# Substitutions in a minibinder against a bacterial winged helix-turn-helix protein

The binder covered a surface of a bacterial winged helix-turn-helix domain-containing protein in which a helical face, bearing a tryptophan and several basic side chains, was flanked by loops.

Target sequence: MAVPTYDLFIEPVLRYLAAHPEGVSAKDAHEAAADVLCVSDEDRQELLPSGAQLIYKNRAGWAHDRLKRAGLSSSPRRGTWKILRRDLIL

Starting 94-residue minibinder: GDEEKIKKIIELLEIIVKVLAANKVLGDDKKDEAHKILQLTKSKLIKEPDVEKNKKAIEGALEAFQELKEHTFLSAEDKKIIEENMAAIRKIIQ

Here is the predicted structure of the unmutated complex.
């Protein structure tokens, strides 16, 4: 089984951040999203071709980047992801 | 020899990473990935200074930098620098 594309990580990451509005570690968000998407333990060990990062973490990271660019989340500090109020953007 | 080509490839990769690392929009996790791509690729090139034997590793690094370039906000100037360096690397390894 392959790791889902980053667009499929968007909703699970968003839902996890919304459930923990005080902020979460990026590590916890990676695991929560991978759990929702049923990414096997074996697939969670697959590296990018470059070897620089695990595929599922890279994809969860791009999903969070999309949420930040949409104004739905932030990185208040290194390794911490936090929900923002969507009503402030609209 | 390949040693001059290897040195040039490393120099070009270092410029790409410098531009990405200086970007104010790119997340810290993506800057970490960029530095790791450089470190891993340099390590392979130093261990085996042969362009052909490292061609797939270099292509993998270029694909990863292409993804970083496409998914982050970059000024037109920074995009051009990254693209020119990637093209120069591709020319060396073709």
């Amino acid at each position: 089984m392959a790791v889902p594309t980053y667009d499929l990580f968007i909703e699970p990451v968003l839902r996890y951040l919304a459930a923990h509005p005080e902020g979460v570690s990026a590590k916890d968000a990676h695991e929560a999203a991978a759990d929702v998407l049923c990414v096997s333990d074996e697939d969670r060990q697959e590296l990018l071709p470059s070897g620089a990062q695990l595929i599922y973490k890279n994809r969860a990271g791009w999903a969070h980047d999309r949420l930040k660019r949409a104004g739905l989340s932030s990185s208040p500090r290194r390794g911490t992801w936090k929900i923002l109020r969507r009503d402030l953007i609209l | 020899g390949d040693e001059e080509k290897i040195k040039k490839i490393i120099e070009l990769l270092e410029i790409i990473v410098k531009v990405l690392a200086a970007n104010k929009v790119l997340g810290d996790d993506k800057k970490d990935e960029a530095h790791k791509i450089l470190q891993l690729t340099k390590s392979k090139l130093i261990k085996e200074p042969d362009v052909e034997k490292n061609k797939k590793a270099i292509e993998g690094a270029l694909e990863a930098f292409q993804e970083l370039k496409e998914h982050t906000f970059l000024s037109a100037e920074d995009k051009k620098i990254i693209e020119e360096n990637m093209a120069a690397i591709r020319k060396i390894i073709q």

All structures and effects on binding were computed, and none was measured experimentally. Each step was made in, and compared with, the parent sequence, meaning the best design up to that point.

## 1. D32M

D32M gave a binder predicted to bind far more weakly than the parent sequence. In the binder's second helix, D32 had formed a salt bridge with target R78, which uncharged methionine cannot do. The variant could not be placed reliably on the target.

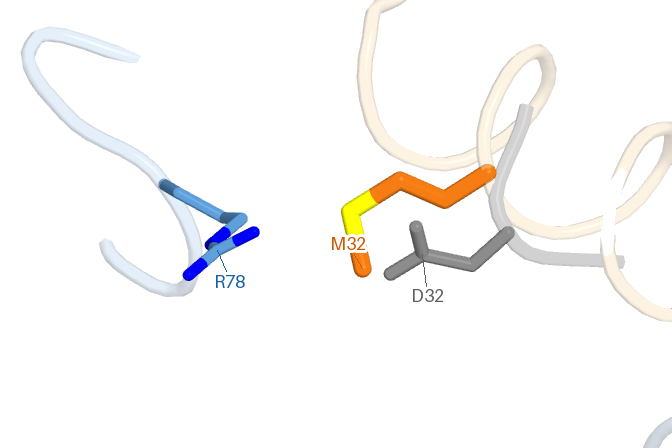
D32M beside target R78, with the old side chain gray, the new one orange and the target's residues blue. The close-ups each come from a single predicted structure, whose polar contacts are dashed; the text follows the consensus of the predictions, so the two can differ.

## 2. V25E

Predicted binding under V25E was improved, and the variant became the parent sequence. In a binder loop, V25 had grazed target R69, whereas E25 grazed target D65. Elsewhere, binder E67 gained hydrogen bonds to target N58 and W62, so the benefit may have been indirect.

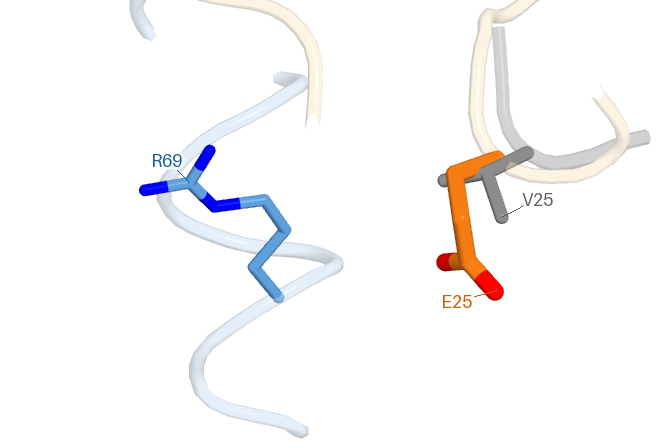
V25E with target R69.

## 3. I37L

Relative to the parent sequence, I37L made the modelled interaction far weaker. I37, in the binder's second helix, had rested against target loop residues S50 and A52, and no dependable complex emerged with leucine. Moving the branch point away from the backbone may have spoiled a close fit.

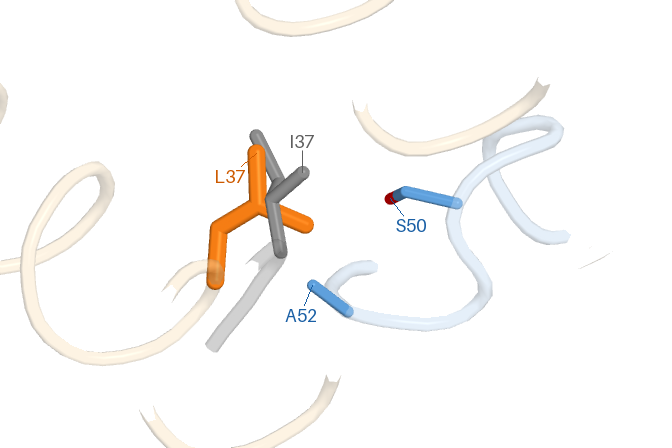
I37L with target S50 and A52.

## 4. G27W, E63Q and H71I

Together, G27W, E63Q and H71I produced far weaker predicted binding, with no reliable placement. Binder loop residue G27 and third-helix E63 had only brushed target K68 and P49, respectively. Binder H71, also in the third helix, had lain against target Y6 and W62 and made a backbone hydrogen bond to R69. It had the most to lose, but the effects could not be separated.

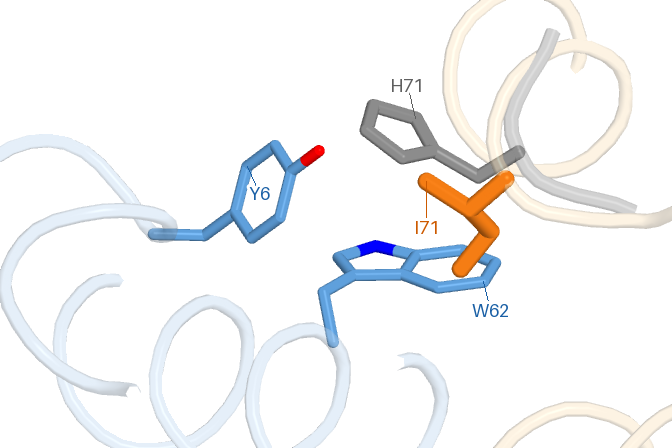
H71I with target Y6 and W62, the variant superimposed on the earlier design's pose.

## 5. K30S

The K30S binder was predicted to bind far more weakly than the parent sequence. From the binder's second helix, K30 had hydrogen-bonded to the backbone of target N58 while lying across G61 and W62. Serine was probably too short for this double role, and the bound arrangement became uncertain.

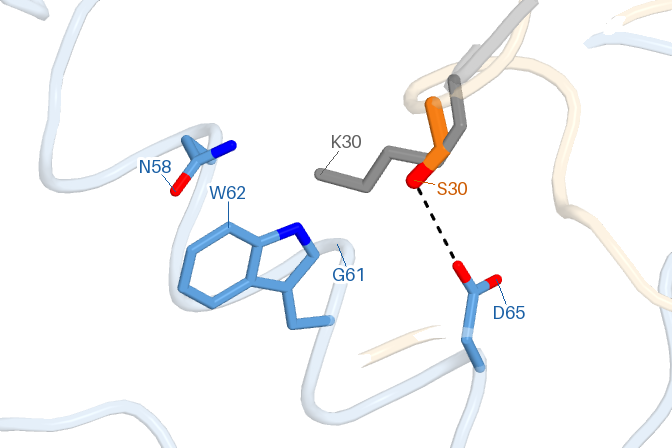
K30S with target N58, G61, W62 and D65.

## 6. D32N

Computed binding under D32N was severely impaired, leaving no trustworthy complex. Asparagine is close to aspartate in size and can still hydrogen-bond, which suggested that the binder needed the negative charge itself opposite target R78.

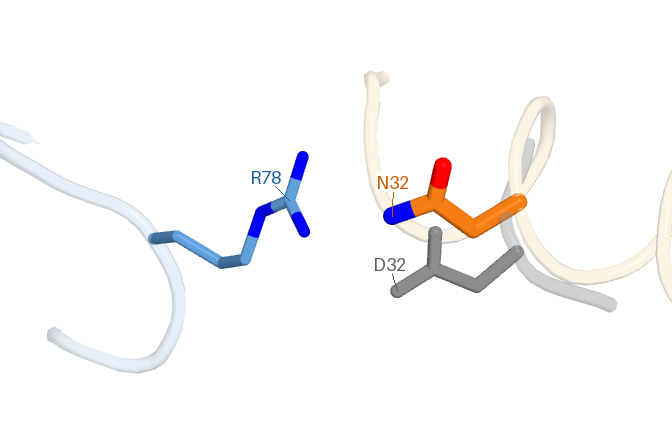
D32N with target R78.

## 7. L68M

Relative to the parent sequence, L68M made the predicted interaction far stronger, and it was carried forward with V25E. Both side chains, in the binder's third helix, lay against target W62. Flexible, sulfur-containing methionine may have fitted the indole ring better, although the unchanged contact did not itself explain so large a gain.

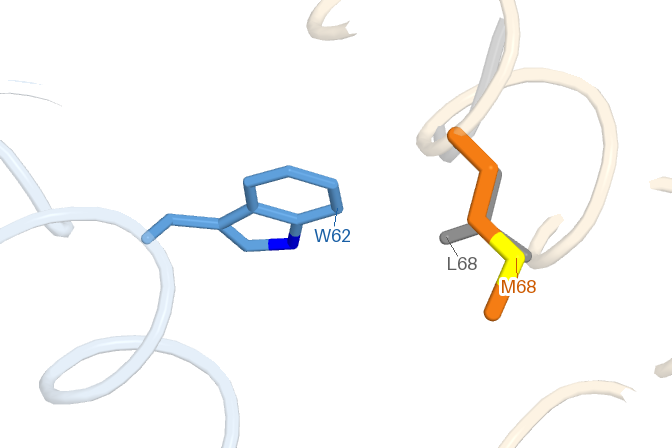
L68M with target W62.

## 8. K30G

K30G produced far weaker predicted binding and no dependable placement. Glycine removed the binder side chain that had reached target N58, G61 and W62, and it may also have loosened the second helix.

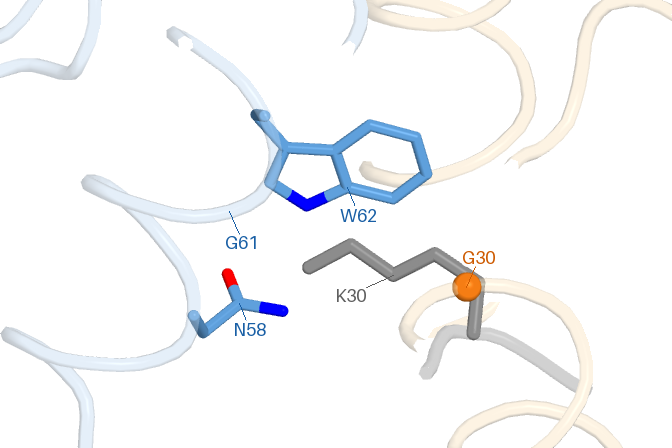
K30G with target N58, G61 and W62.

## 9. K30Y

K30Y gave a binder expected to bind far more weakly than the parent sequence. Tyrosine kept lysine's contacts and added hydrogen bonds to the backbone of target G61 and W62, while binder D29 gained a salt bridge with target R78. However, binder D28 and E33 lost their packing against target R78 and Q53, respectively, and binder E67 lost its hydrogen bond to target N58. The bulky ring was perhaps accommodated at its neighbours' expense.

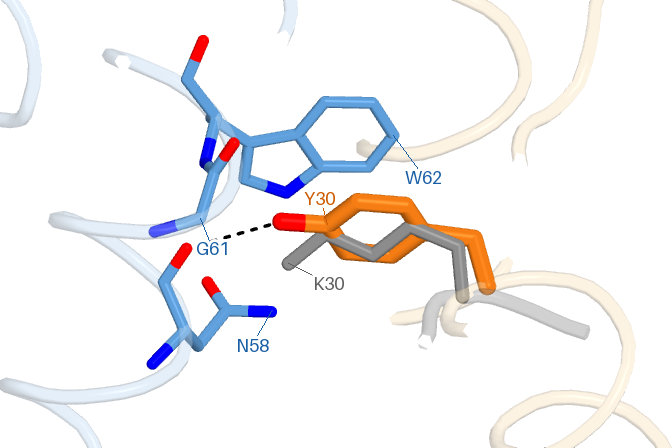
K30Y with target N58, G61 and W62.

## 10. E25D

Predicted binding under E25D was roughly preserved, and the parent sequence kept E25. The binder loop exchanged a marginal contact with target D65 for a salt bridge with target R69. This brought no clear benefit, possibly because pairing the charges cost them favorable contact with water.

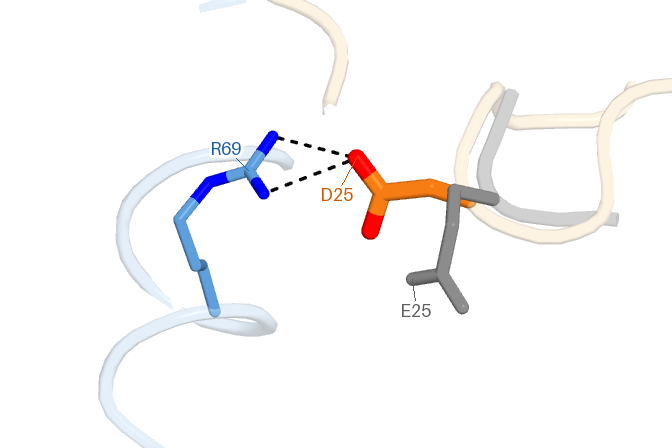
E25D with target R69.

## 11. E33D

Relative to the parent sequence, E33D made the modelled interaction neither clearly stronger nor weaker, and it was not retained. In the binder's second helix, the shorter acid still lay against target Q53 but hydrogen-bonded to it instead of N58. Binder K30 gained a hydrogen bond to target N58, and binder I37 and E63 gained packing against target Q53 and P49, respectively. These gains apparently offset the loss of contact between target A52 and binder K36, I37 and L40.

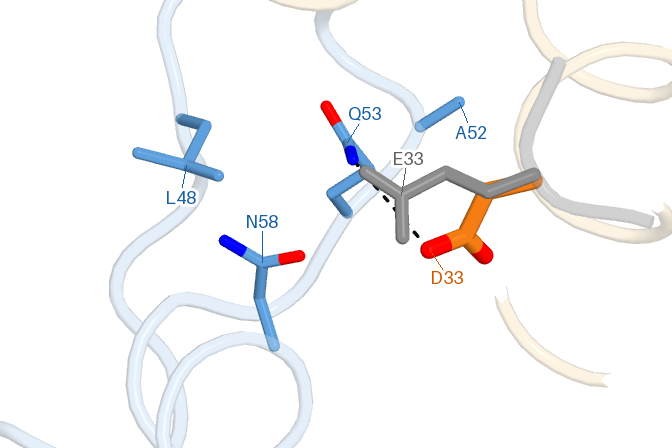
E33D with target L48, A52, Q53 and N58.

## 12. K5Y, L26I and F73S

K5Y, L26I and F73S jointly produced far weaker computed binding. Position 5, in the binder's first helix, had no lasting target contact before or after. Binder loop residues L26 and F73 had skimmed target W62 and R69, respectively, and their replacements made no persistent contact. Such small losses did not account for the drop.

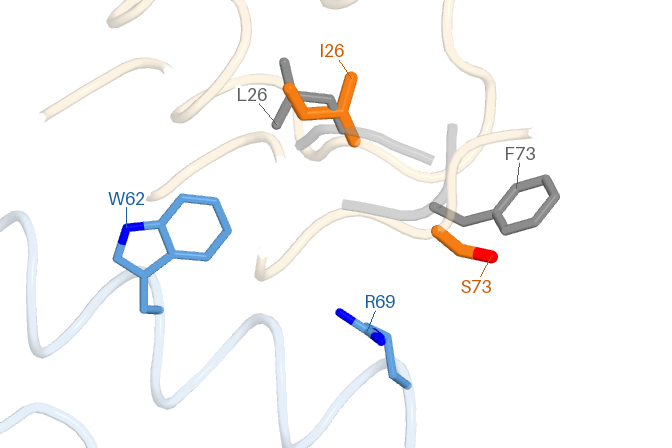
L26I and F73S with target W62 and R69.

## 13. D32L

The D32L binder was predicted to bind far more weakly than the parent sequence. The salt bridge with target R78 gave way to a glancing contact, again pointing to a need for charge. Binder D28, K30 and E33 also lost packing against target R78, G61 and Q53, respectively. A new hydrogen bond from binder K36 to the backbone of target A52 did not compensate.

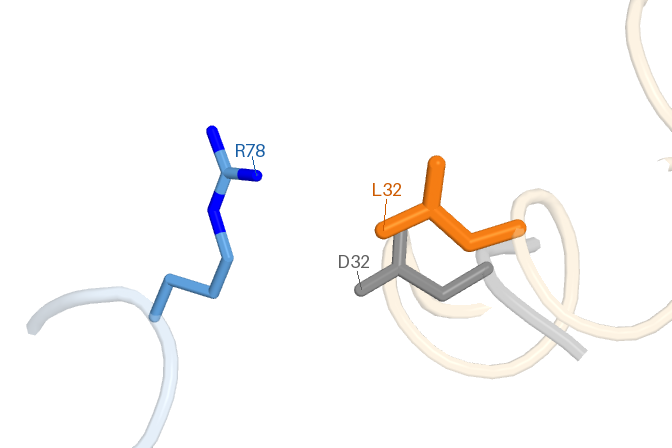
D32L with target R78.

## 14. E33K

Modelled binding under E33K was severely impaired. Lysine kept the hydrogen bond to target N58 but no longer lay against Q53. Binder K30 lost its hold on target G61 and the N58 backbone, and binder L40 left target G51, although binder K36 gained a hydrogen bond to the target's A52 backbone. A positive charge near binder K30 may have unsettled that side chain.

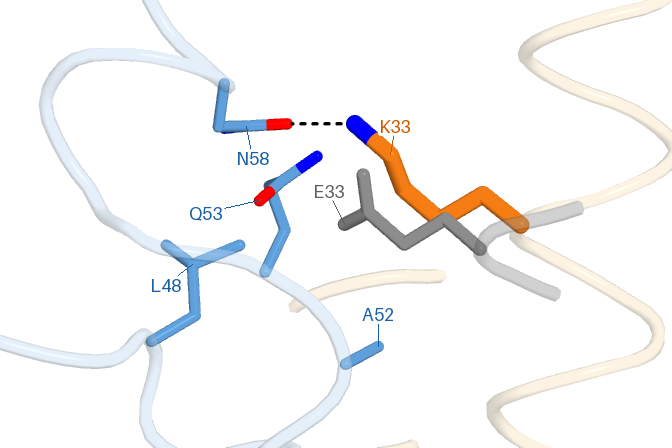
E33K with target L48, A52, Q53 and N58.

## 15. H71S

Relative to the parent sequence, H71S made the predicted interaction far weaker. Serine still met target W62, but the packing against target Y6 and the backbone hydrogen bond to R69 disappeared. It was perhaps too small to hold this part of the binder's third helix in position.

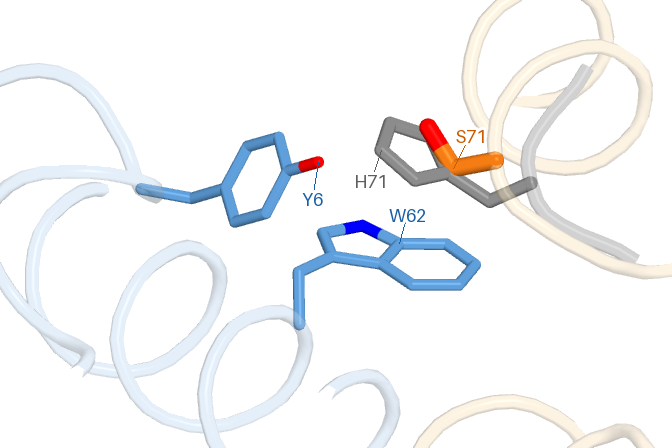
H71S with target Y6 and W62.

## 16. D28W, L40S and H71V

D28W, L40S and H71V together produced far weaker predicted binding, with no credible bound arrangement. In the binder's second helix, D28W replaced an acid beside target R78 with a bulky ring, and L40S shortened the side chain covering target G51 and A52. H71V removed the ring that had met target Y6 and W62. Any of these could have contributed.

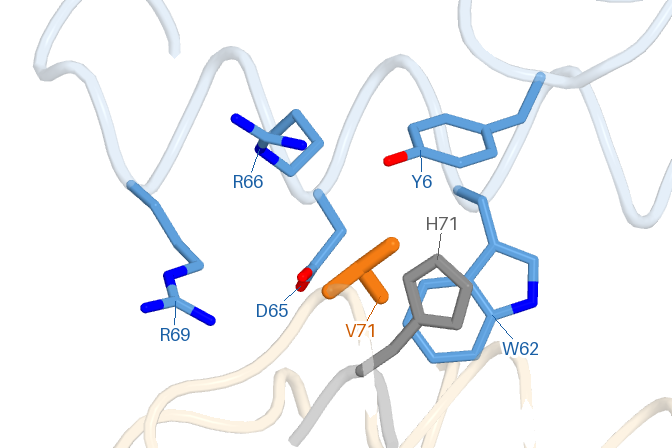
H71V with target Y6, W62, D65, R66 and R69.

## 17. I37V, H71N and F73P

I37V, H71N and F73P gave a binder predicted to bind more strongly than the parent sequence, and all three were carried forward. Binder V37, branched near the backbone like isoleucine, stayed against target S50 and A52. Binder N71 lost target Y6 but kept the W62 contact and the backbone hydrogen bond to R69, and added a hydrogen bond to target R66. Binder P73 settled against target R69, which phenylalanine had only brushed, and may have stiffened its loop. No single substitution could be credited.

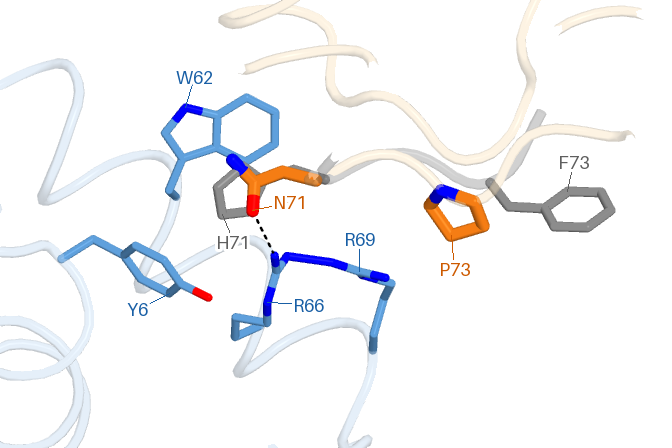
H71N and F73P with target Y6, W62, R66 and R69.

## 18. K36L

Predicted binding under K36L was severely impaired, and the binder's placement became uncertain. K36, in the binder's second helix, had leaned on target A52. Leucine may have lacked the necessary reach or polarity, but this modest contact did not fully explain the loss.

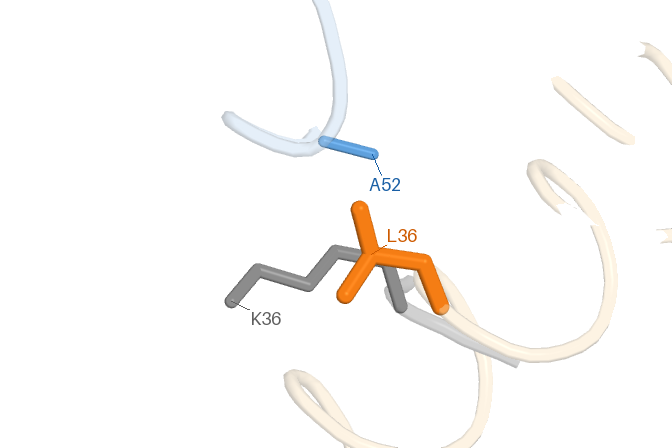
K36L with target A52.

## The resulting design and the target's preferences

The best design, from step 17, carried V25E, I37V, L68M, H71N and F73P. It was predicted to bind far more strongly than the start, with a confidently modelled interface.

Final sequence: GDEEKIKKIIELLEIIVKVLAANKELGDDKKDEAHKVLQLTKSKLIKEPDVEKNKKAIEGALEAFQEMKENTPLSAEDKKIIEENMAAIRKIIQ

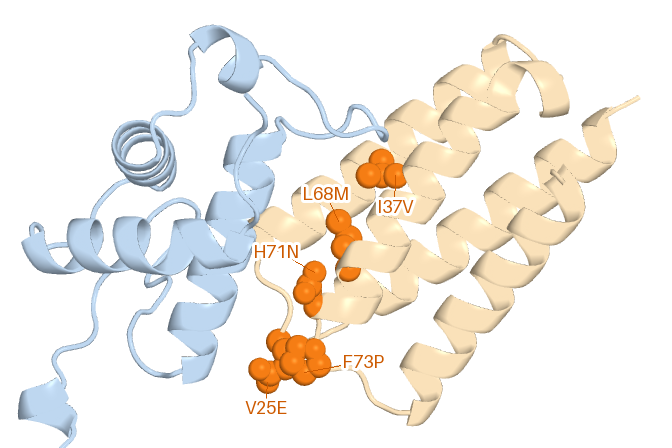
The final complex, with the target pale blue, the binder pale orange and side chains that differ from the start as orange spheres.

In the binder's second helix, the predictions favored aspartate at 32 to pair with target R78, and a long, slender lysine at 30 to reach the backbone of target N58 across G61 and W62. Along the target's S50 to Q53 loop, they favored either acid at binder position 33, lysine over leucine at 36, and isoleucine or valine at 37, with valine tested only in combination.

Around target W62, they favored methionine at binder position 68, the largest gain from a single substitution. Binder position 71 suited a medium-sized polar residue that kept the backbone hydrogen bond to target R69, either histidine or, alongside V37 and P73, asparagine. Either acid served at binder loop position 25.

The predictions argued against neutralizing binder D32, reversing the charge of E33, putting a small or aromatic residue at 30, placing leucine at 36 or 37, and shrinking position 71 to serine.